A nanobody against a HIT domain-containing protein

The target was a HIT domain-containing protein from Chloroflexota, and the sequence used may be one domain of it.

Target sequence: MSTKCIFCDIRDGIIESEIIFENDSCFVINDIEPKASIHMLVIPKKHVNLITEFSNIDFDIFNDLFKAISSCSKISNINSSGYRVSINQGKNSGQMVDHLHLHLLGGNQLGEMV

The site ran from E18 to D24, along a strand and its flanking loops, and took in M40, K45 and a helical patch around C72, I75 and S76. It offered acidic side chains, exposed backbone and hydrophobic surface.

The binder was a 114-residue nanobody, numbered here sequentially along the chain rather than by an antibody scheme.

Starting design: DVQLQESGGGLVQAGGSLRLSCAASGSVLNLYSMGWWRQAPGKEREFVARISVDGFTRLADSVKGRFTISIDSAENTLALQMNRLKPEDTAVYYCFAIGFGRYWGQGTQVTVSS

Predicted complex (target, then binder):
Amino acid sequence: MSTKCIFCDIRDGIIESEIIFENDSCFVINDIEPKASIHMLVIPKKHVNLITEFSNIDFDIFNDLFKAISSCSKISNINSSGYRVSINQGKNSGQMVDHLHLHLLGGNQLGEMV
Amino acid sequence: DVQLQESGGGLVQAGGSLRLSCAASGSVLNLYSMGWWRQAPGKEREFVARISVDGFTRLADSVKGRFTISIDSAENTLALQMNRLKPEDTAVYYCFAIGFGRYWGQGTQVTVSS
């Protein structure tokens, strides 16, 4: 059953995608329009958009997001060469999907922050 | 330089068991998420099971409760224990590794007779 959220549909197996990494609270996929040699999306399974929507009881989700960043940077061999993690929230950031996701970027020299 | 070699396929009666193994070169099991996909005649390749580098496992609904995925670190192998096999489990089973790159094994035939 589609939820009208692409990341929820991937989580639920409605849209087939190669899952690079999964833990209790999140999953990781490659971005389909990568902006670097390595461009992964680290996505909480819980459907929330804004960081401000998380409550104090959601600390396990934050843990799992950064555990996934740690594991995926090692898997993709960018932990020593360097990587950037970014979160785009709202219109001025260019956010396109209204489901929280962290970008993990690396594998080549990245452009300026802004 | 990642090489994946499947073994353990064969012919088995419905209700029986098989154990597939995937030998992996180098440090693949420590650095890559590993899994199994299968392809039946006339069908597209479908997901069977995945184990992430930190040990989290996911199984397809069609095999949940019957199949178990595991890693033997001492032998540097990925395993798929298949119990209560059904004729619809008949397929070529592929070992799969994903991390920085994507790698497939050559496949091993599993045939379940009724």

All structures and outcomes were computed, not measured, so every statement about binding is a prediction from a modelled interface. Each mutant was built on the best design so far, called the reference, and compared with it.

Mutant 1. We begin with F100→Y in CDR3. The phenylalanine had rested against target I38 and S76, with a backbone hydrogen bond to I75. Provided this substitution was present, the binder's hold was predicted to tighten. Y100 gave up I38 and I75 but hydrogen-bonded to N77 and the S76 backbone, suggesting that a hydroxyl suited this polar helix end. Binder N30 also bonded to the I75 backbone and Y32 reached C72, while V53 lost F21 and I75. This became the reference.

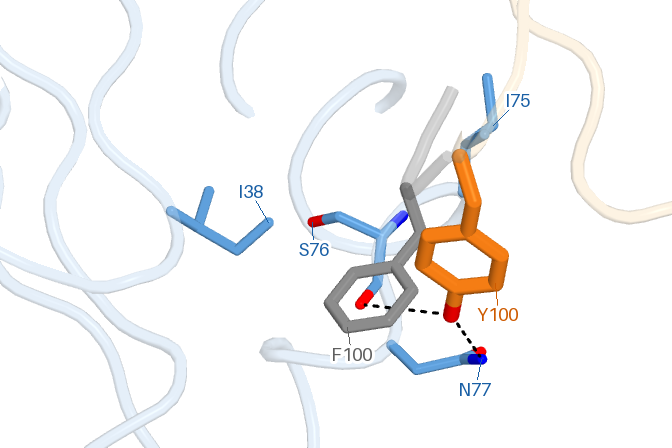
F100→Y beside target I38, I75, S76 and N77, with the old side chain gray, the new one orange and target residues blue. Dashes in these pictures mark polar contacts in a single prediction; the discussion ignores those that don't recur across predictions.

Mutant 2. Next came S33→R + D54→T. In CDR1, S33 had hydrogen-bonded to the backbone of target I20, and in CDR2, D54 had touched F21. When both were applied, predicted binding weakened sharply. The model could not place the binder reliably. Arginine may have been too long for a spot so near the target backbone, but the two substitutions were not separated.

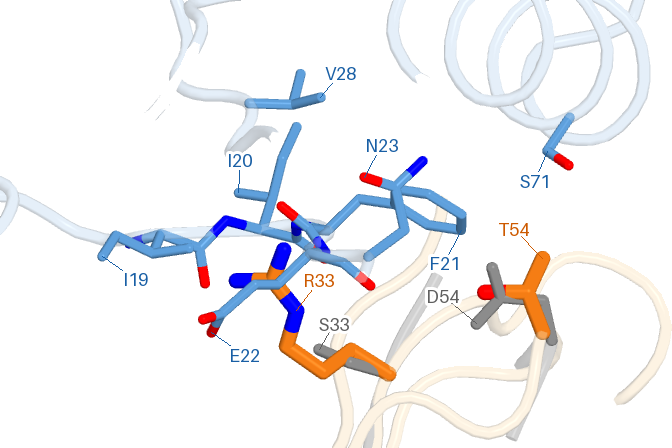
S33→R + D54→T laid onto the earlier pose, near target I20, F21 and E22.

Mutant 3. In CDR2, R50→K + R58→F replaced two arginines that each formed a salt bridge with target E22. R50 also touched I19, and R58 lay near the like-charged K45. Judged against the reference, the predicted hold was looser. The binder docked differently, with K50 pairing with D9 and D12, and F58 against K4. Losing the arginine pair probably removed an anchor at E22.

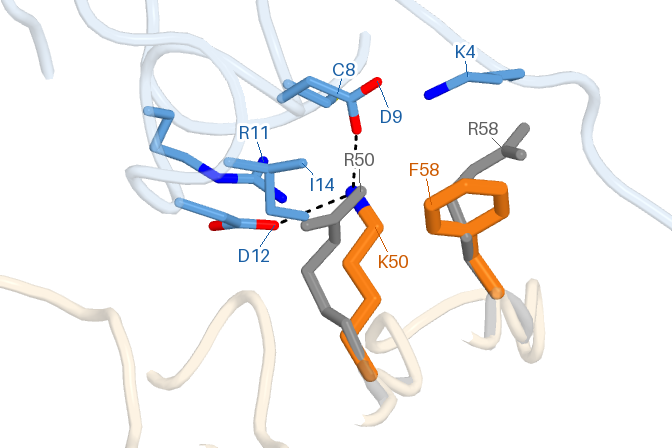
R50→K + R58→F with the old binder laid onto the new pose, near target K4, D9 and D12.

Mutant 4. The substitutions were F56→Y in CDR2 + G99→R in CDR3. F56 had lain across target E22, N23 and D24, while G99 had no lasting contact. With both present, the hold was predicted to tighten. Y56 kept those neighbours and added a hydrogen bond to K45, and R99 leaned on I75 and bonded to its backbone. V53 regained F21 and I75, although N30 lost its bond and Y100 lost its N77 bond and its packing against S76. Either new hydrogen bond could have helped, and both substitutions entered the reference.

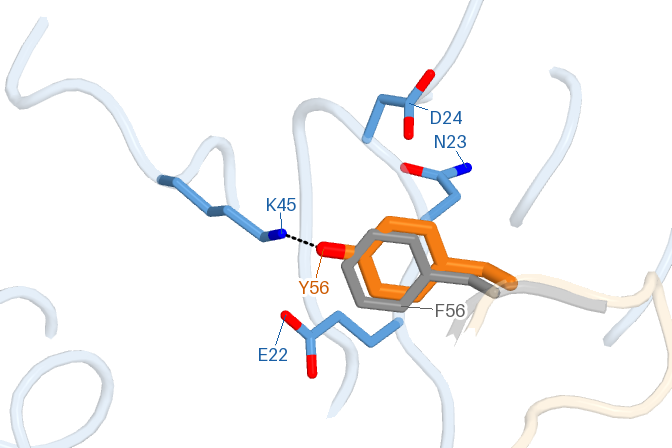
F56→Y beside target E22, N23, D24 and K45.

Mutant 5. Y56→D + R58→I altered the ring spanning target E22 to D24 and one arginine paired with E22. When these were applied, modelled binding weakened greatly. No dependable pose emerged. Plausibly, the pair brought negative charge toward an acidic patch while taking away a positive partner.

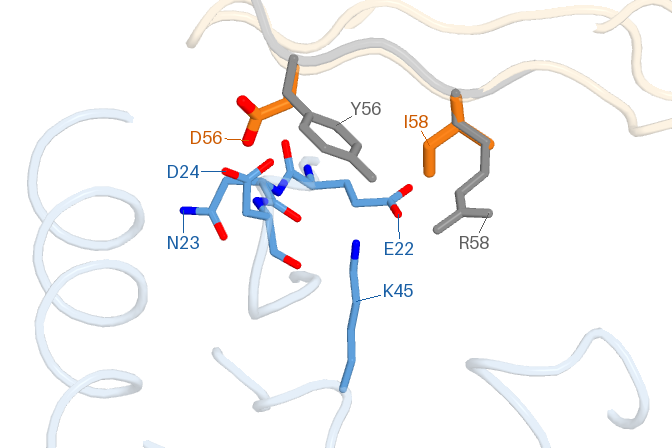
Y56→D + R58→I laid onto the earlier pose, near target E22, N23, D24 and K45.

Mutant 6. L31→F + I98→G changed a CDR1 leucine that only grazed target I75 and a CDR3 isoleucine that lay against E18 and I20. Compared with the reference, the predicted hold was far looser. F31 still only grazed I75, and G98 made no steady contact. The lost hydrophobic cover over I20 was the likelier cause, though this mutant alone could not establish that.

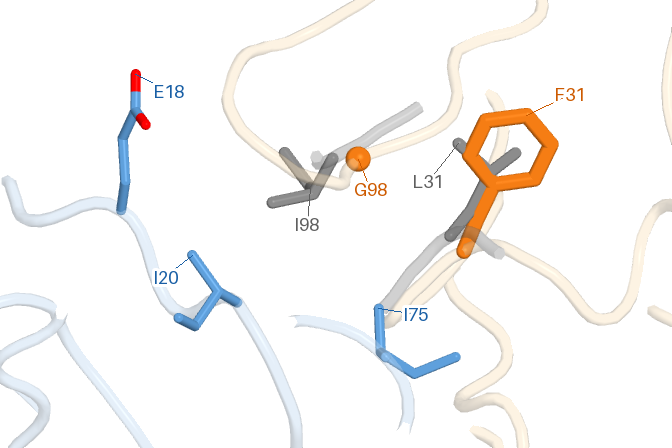
L31→F + I98→G near target E18, I20 and I75.

Mutant 7. Y32→V replaced a CDR1 tyrosine that by now nestled among target I20, M40, C72 and I75. With valine there, the hold was expected to loosen greatly. The model found no convincing placement. Valine is hydrophobic too, but was probably too short to bridge strand and helix.

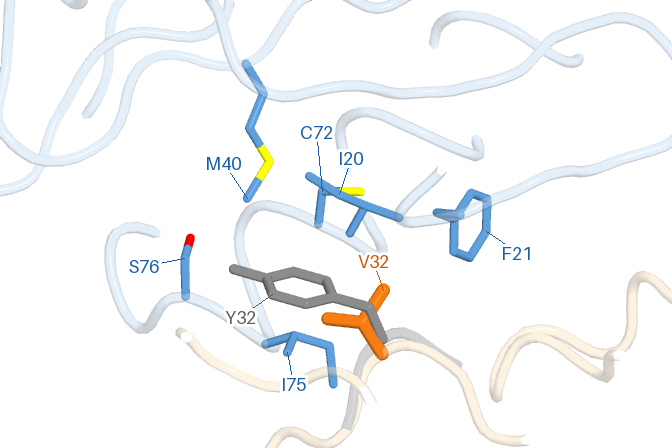
Y32→V laid onto the earlier pose, near target I20, M40, C72 and I75.

Mutant 8. L31→G removed the side chain that brushed target I75. When it was applied, predicted binding weakened sharply. G31 remained at the margin of I75, but binder R99 lost its bond to that residue's backbone. Bulk at position 31 may have steadied the neighbouring loops, whereas glycine allowed them more freedom.

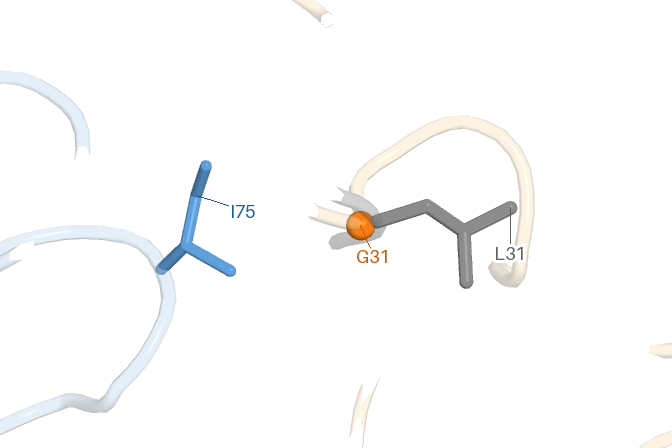
L31→G beside target I75.

Mutant 9. In N30→W + Y56→H, the CDR1 asparagine had only skimmed target I75, while the tyrosine covered E22 to D24 and bonded to K45. Against the reference, the computed hold was much looser. The binder's position became uncertain. Tryptophan may have crowded the loop, or histidine may have fallen short of K45.

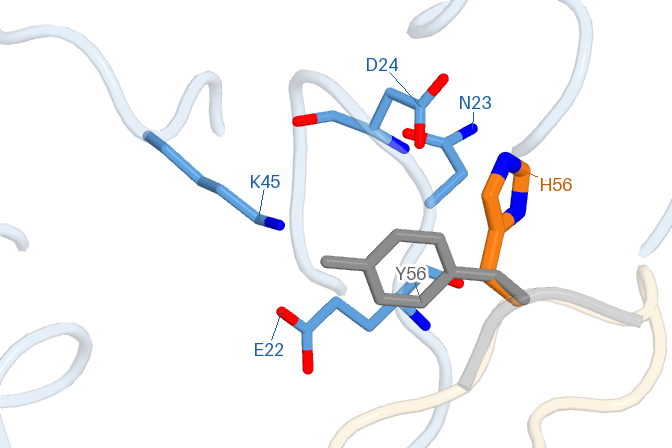
Y56→H laid onto the earlier pose, near target E22, N23, D24 and K45.

Mutant 10. R99→F replaced the arginine that lay on target I75 and bonded to its backbone. Provided phenylalanine was present, the hold was predicted to loosen greatly. F99 found no lasting partner and V53 lost F21, although N30 recovered its bond to I75. The helix end apparently favored a long hydrogen-bond donor, which phenylalanine could not supply.

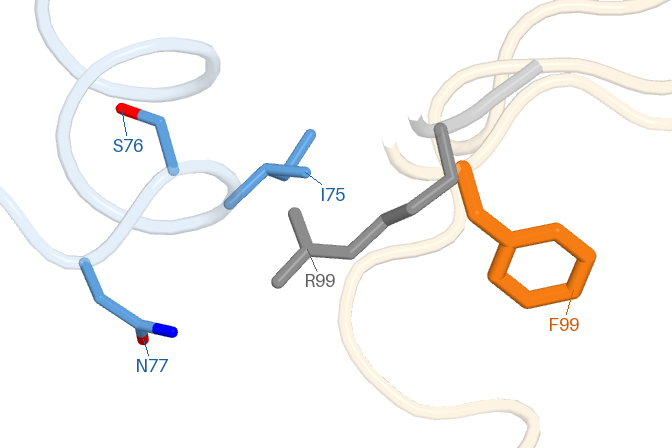
R99→F near target I75, S76 and N77.

Mutant 11. N30→F changed only the asparagine at the fringe of target I75. When it was applied, modelled binding weakened sharply. F30 made no steady contact, and so small a change in contacts did not explain the result. Together with mutant 9, it suggested that large aromatics fitted this position poorly.

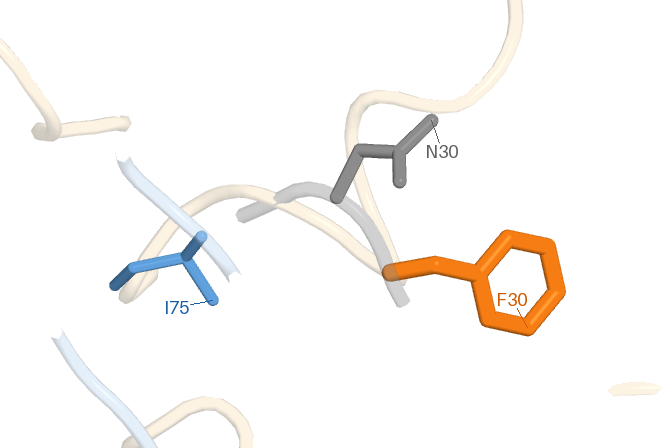
N30→F near target I75.

Mutant 12. R50→S + D54→S shortened the arginine that touched target I19 and paired with E22, along with the aspartate beside F21. Judged against the reference, the predicted hold was far looser. The binder shifted to another pose, with S50 just reaching D12 and I14, and S54 lacking a stable partner. Both mutants without R50 had docked differently, which hinted that it set the orientation, though neither changed it alone.

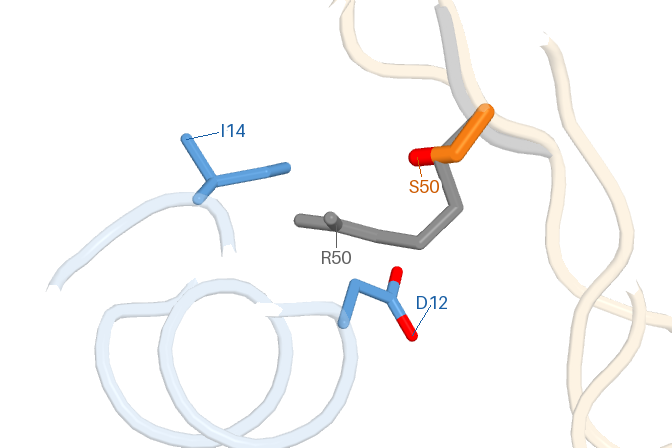
R50→S with the old binder laid onto the new pose, near target D12 and I14.

Mutant 13. L31→F was tried by itself, again replacing the leucine that grazed target I75. With it present, the hold was predicted to tighten. F31 made the same marginal contact, so direct contacts did not explain the gain. Better support for the loop would fit the order of glycine, leucine and phenylalanine here. The result also pointed to I98→G as the problem in mutant 6. This became the reference.

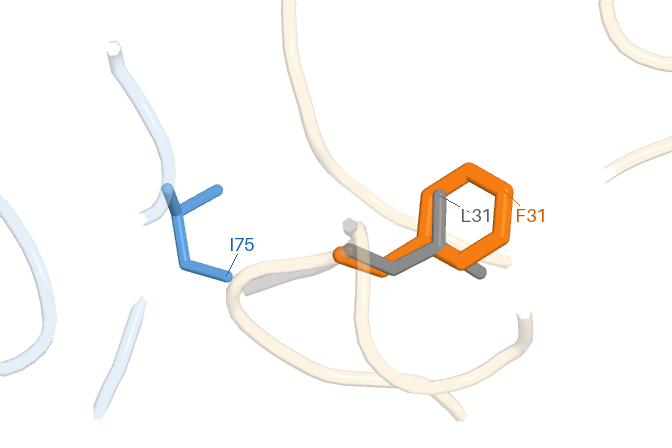
L31→F beside target I75.

Mutant 14. Y32→N + Y56→N replaced two tyrosines. The first now touched target S76 as well as I20, M40, C72 and I75, and the second spanned E22 to D24 and reached K45. When both were applied, predicted binding weakened greatly. No reliable pose was found. The small amides presumably could not cover the surface that the rings had.

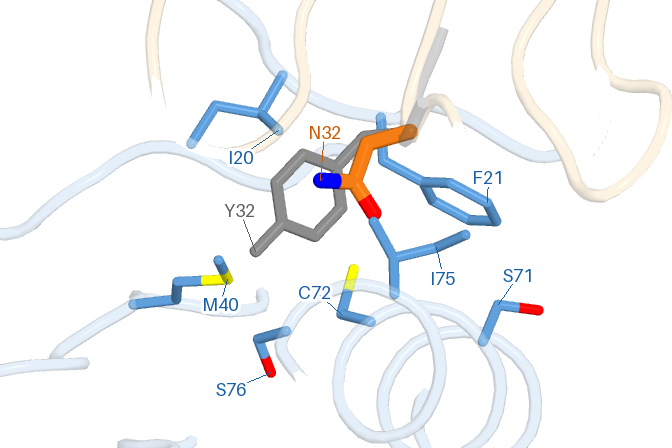
Y32→N laid onto the earlier pose, near target I20, M40, C72, I75 and S76.

Mutant 15. Y32→D changed only the tyrosine lying among target I20, M40, C72, I75 and S76. Relative to the reference, the modelled hold was much looser. The binder adopted a different pose, in which D32 formed a salt bridge with K45 but sat near the like-charged E22. A short, charged side chain probably could not occupy the original hydrophobic patch.

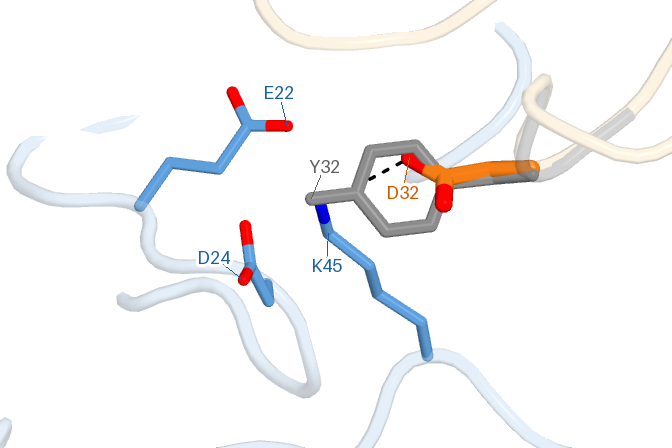
Y32→D with the old binder laid onto the new pose, near target E22, D24 and K45.

Mutant 16. Y32→R + I98→V altered that same tyrosine and the isoleucine over target E18 and I20. Provided both were present, the hold was expected to loosen greatly. The model settled on no trustworthy arrangement. Arginine offered length but put charge on hydrophobic surface, and valine may also have reduced the cover over I20.

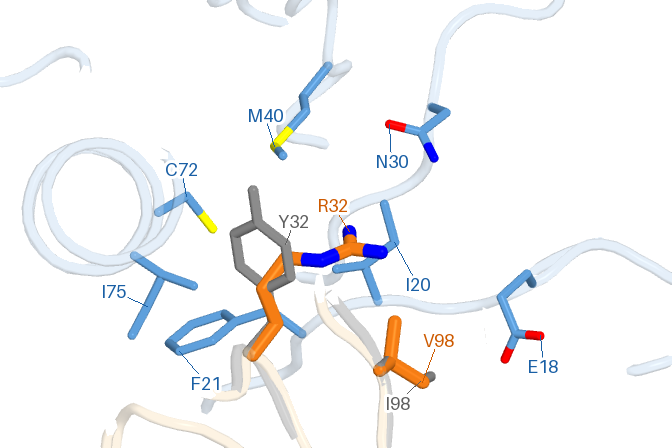
Y32→R + I98→V laid onto the earlier pose, near target E18, I20, M40, C72 and I75.

The best design overall was mutant 13, carrying L31→F + F56→Y + G99→R + F100→Y. It was predicted to bind far better than the starting design, and its interface was modelled with confidence.

Final design: DVQLQESGGGLVQAGGSLRLSCAASGSVLNFYSMGWWRQAPGKEREFVARISVDGYTRLADSVKGRFTISIDSAENTLALQMNRLKPEDTAVYYCFAIRYGRYWGQGTQVTVSS

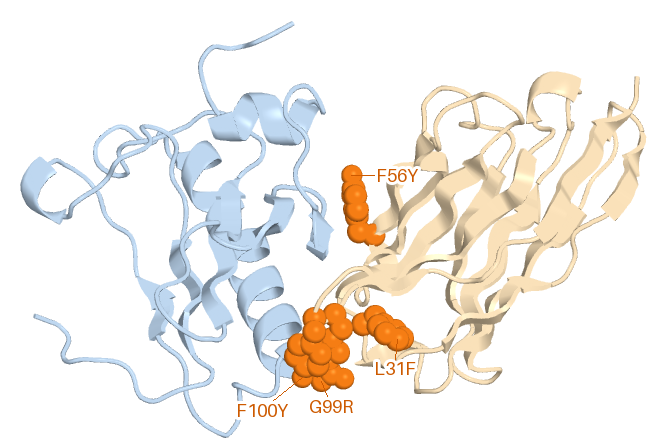
The whole final complex, with the target pale blue, the binder pale orange and side chains that differ from the start as orange spheres.

So what did this target want? The predictions favored a large aromatic at binder position 32, bridging target I20 and M40 to the helix, with I98 and V53 covering hydrophobic surface nearby. They favored arginines at 50 and 58 facing E22, and retained R102 facing E18. The small polar residues S33 and S52 bonded to the target backbone at I20 and E22. Around the edges, the models preferred hydrogen-bond donors: Y56 toward K45, R99 toward the I75 backbone, and tyrosine at 100, although its contacts were less persistent. Phenylalanine suited position 31 despite little direct contact.

The predictions argued against small or charged residues at 32, glycine at 31 or 98, and phenylalanine at 30 or 99. With less certainty, because those substitutions came in pairs, they also disfavored enlarging S33, shrinking Y56 or giving up the arginines at E22.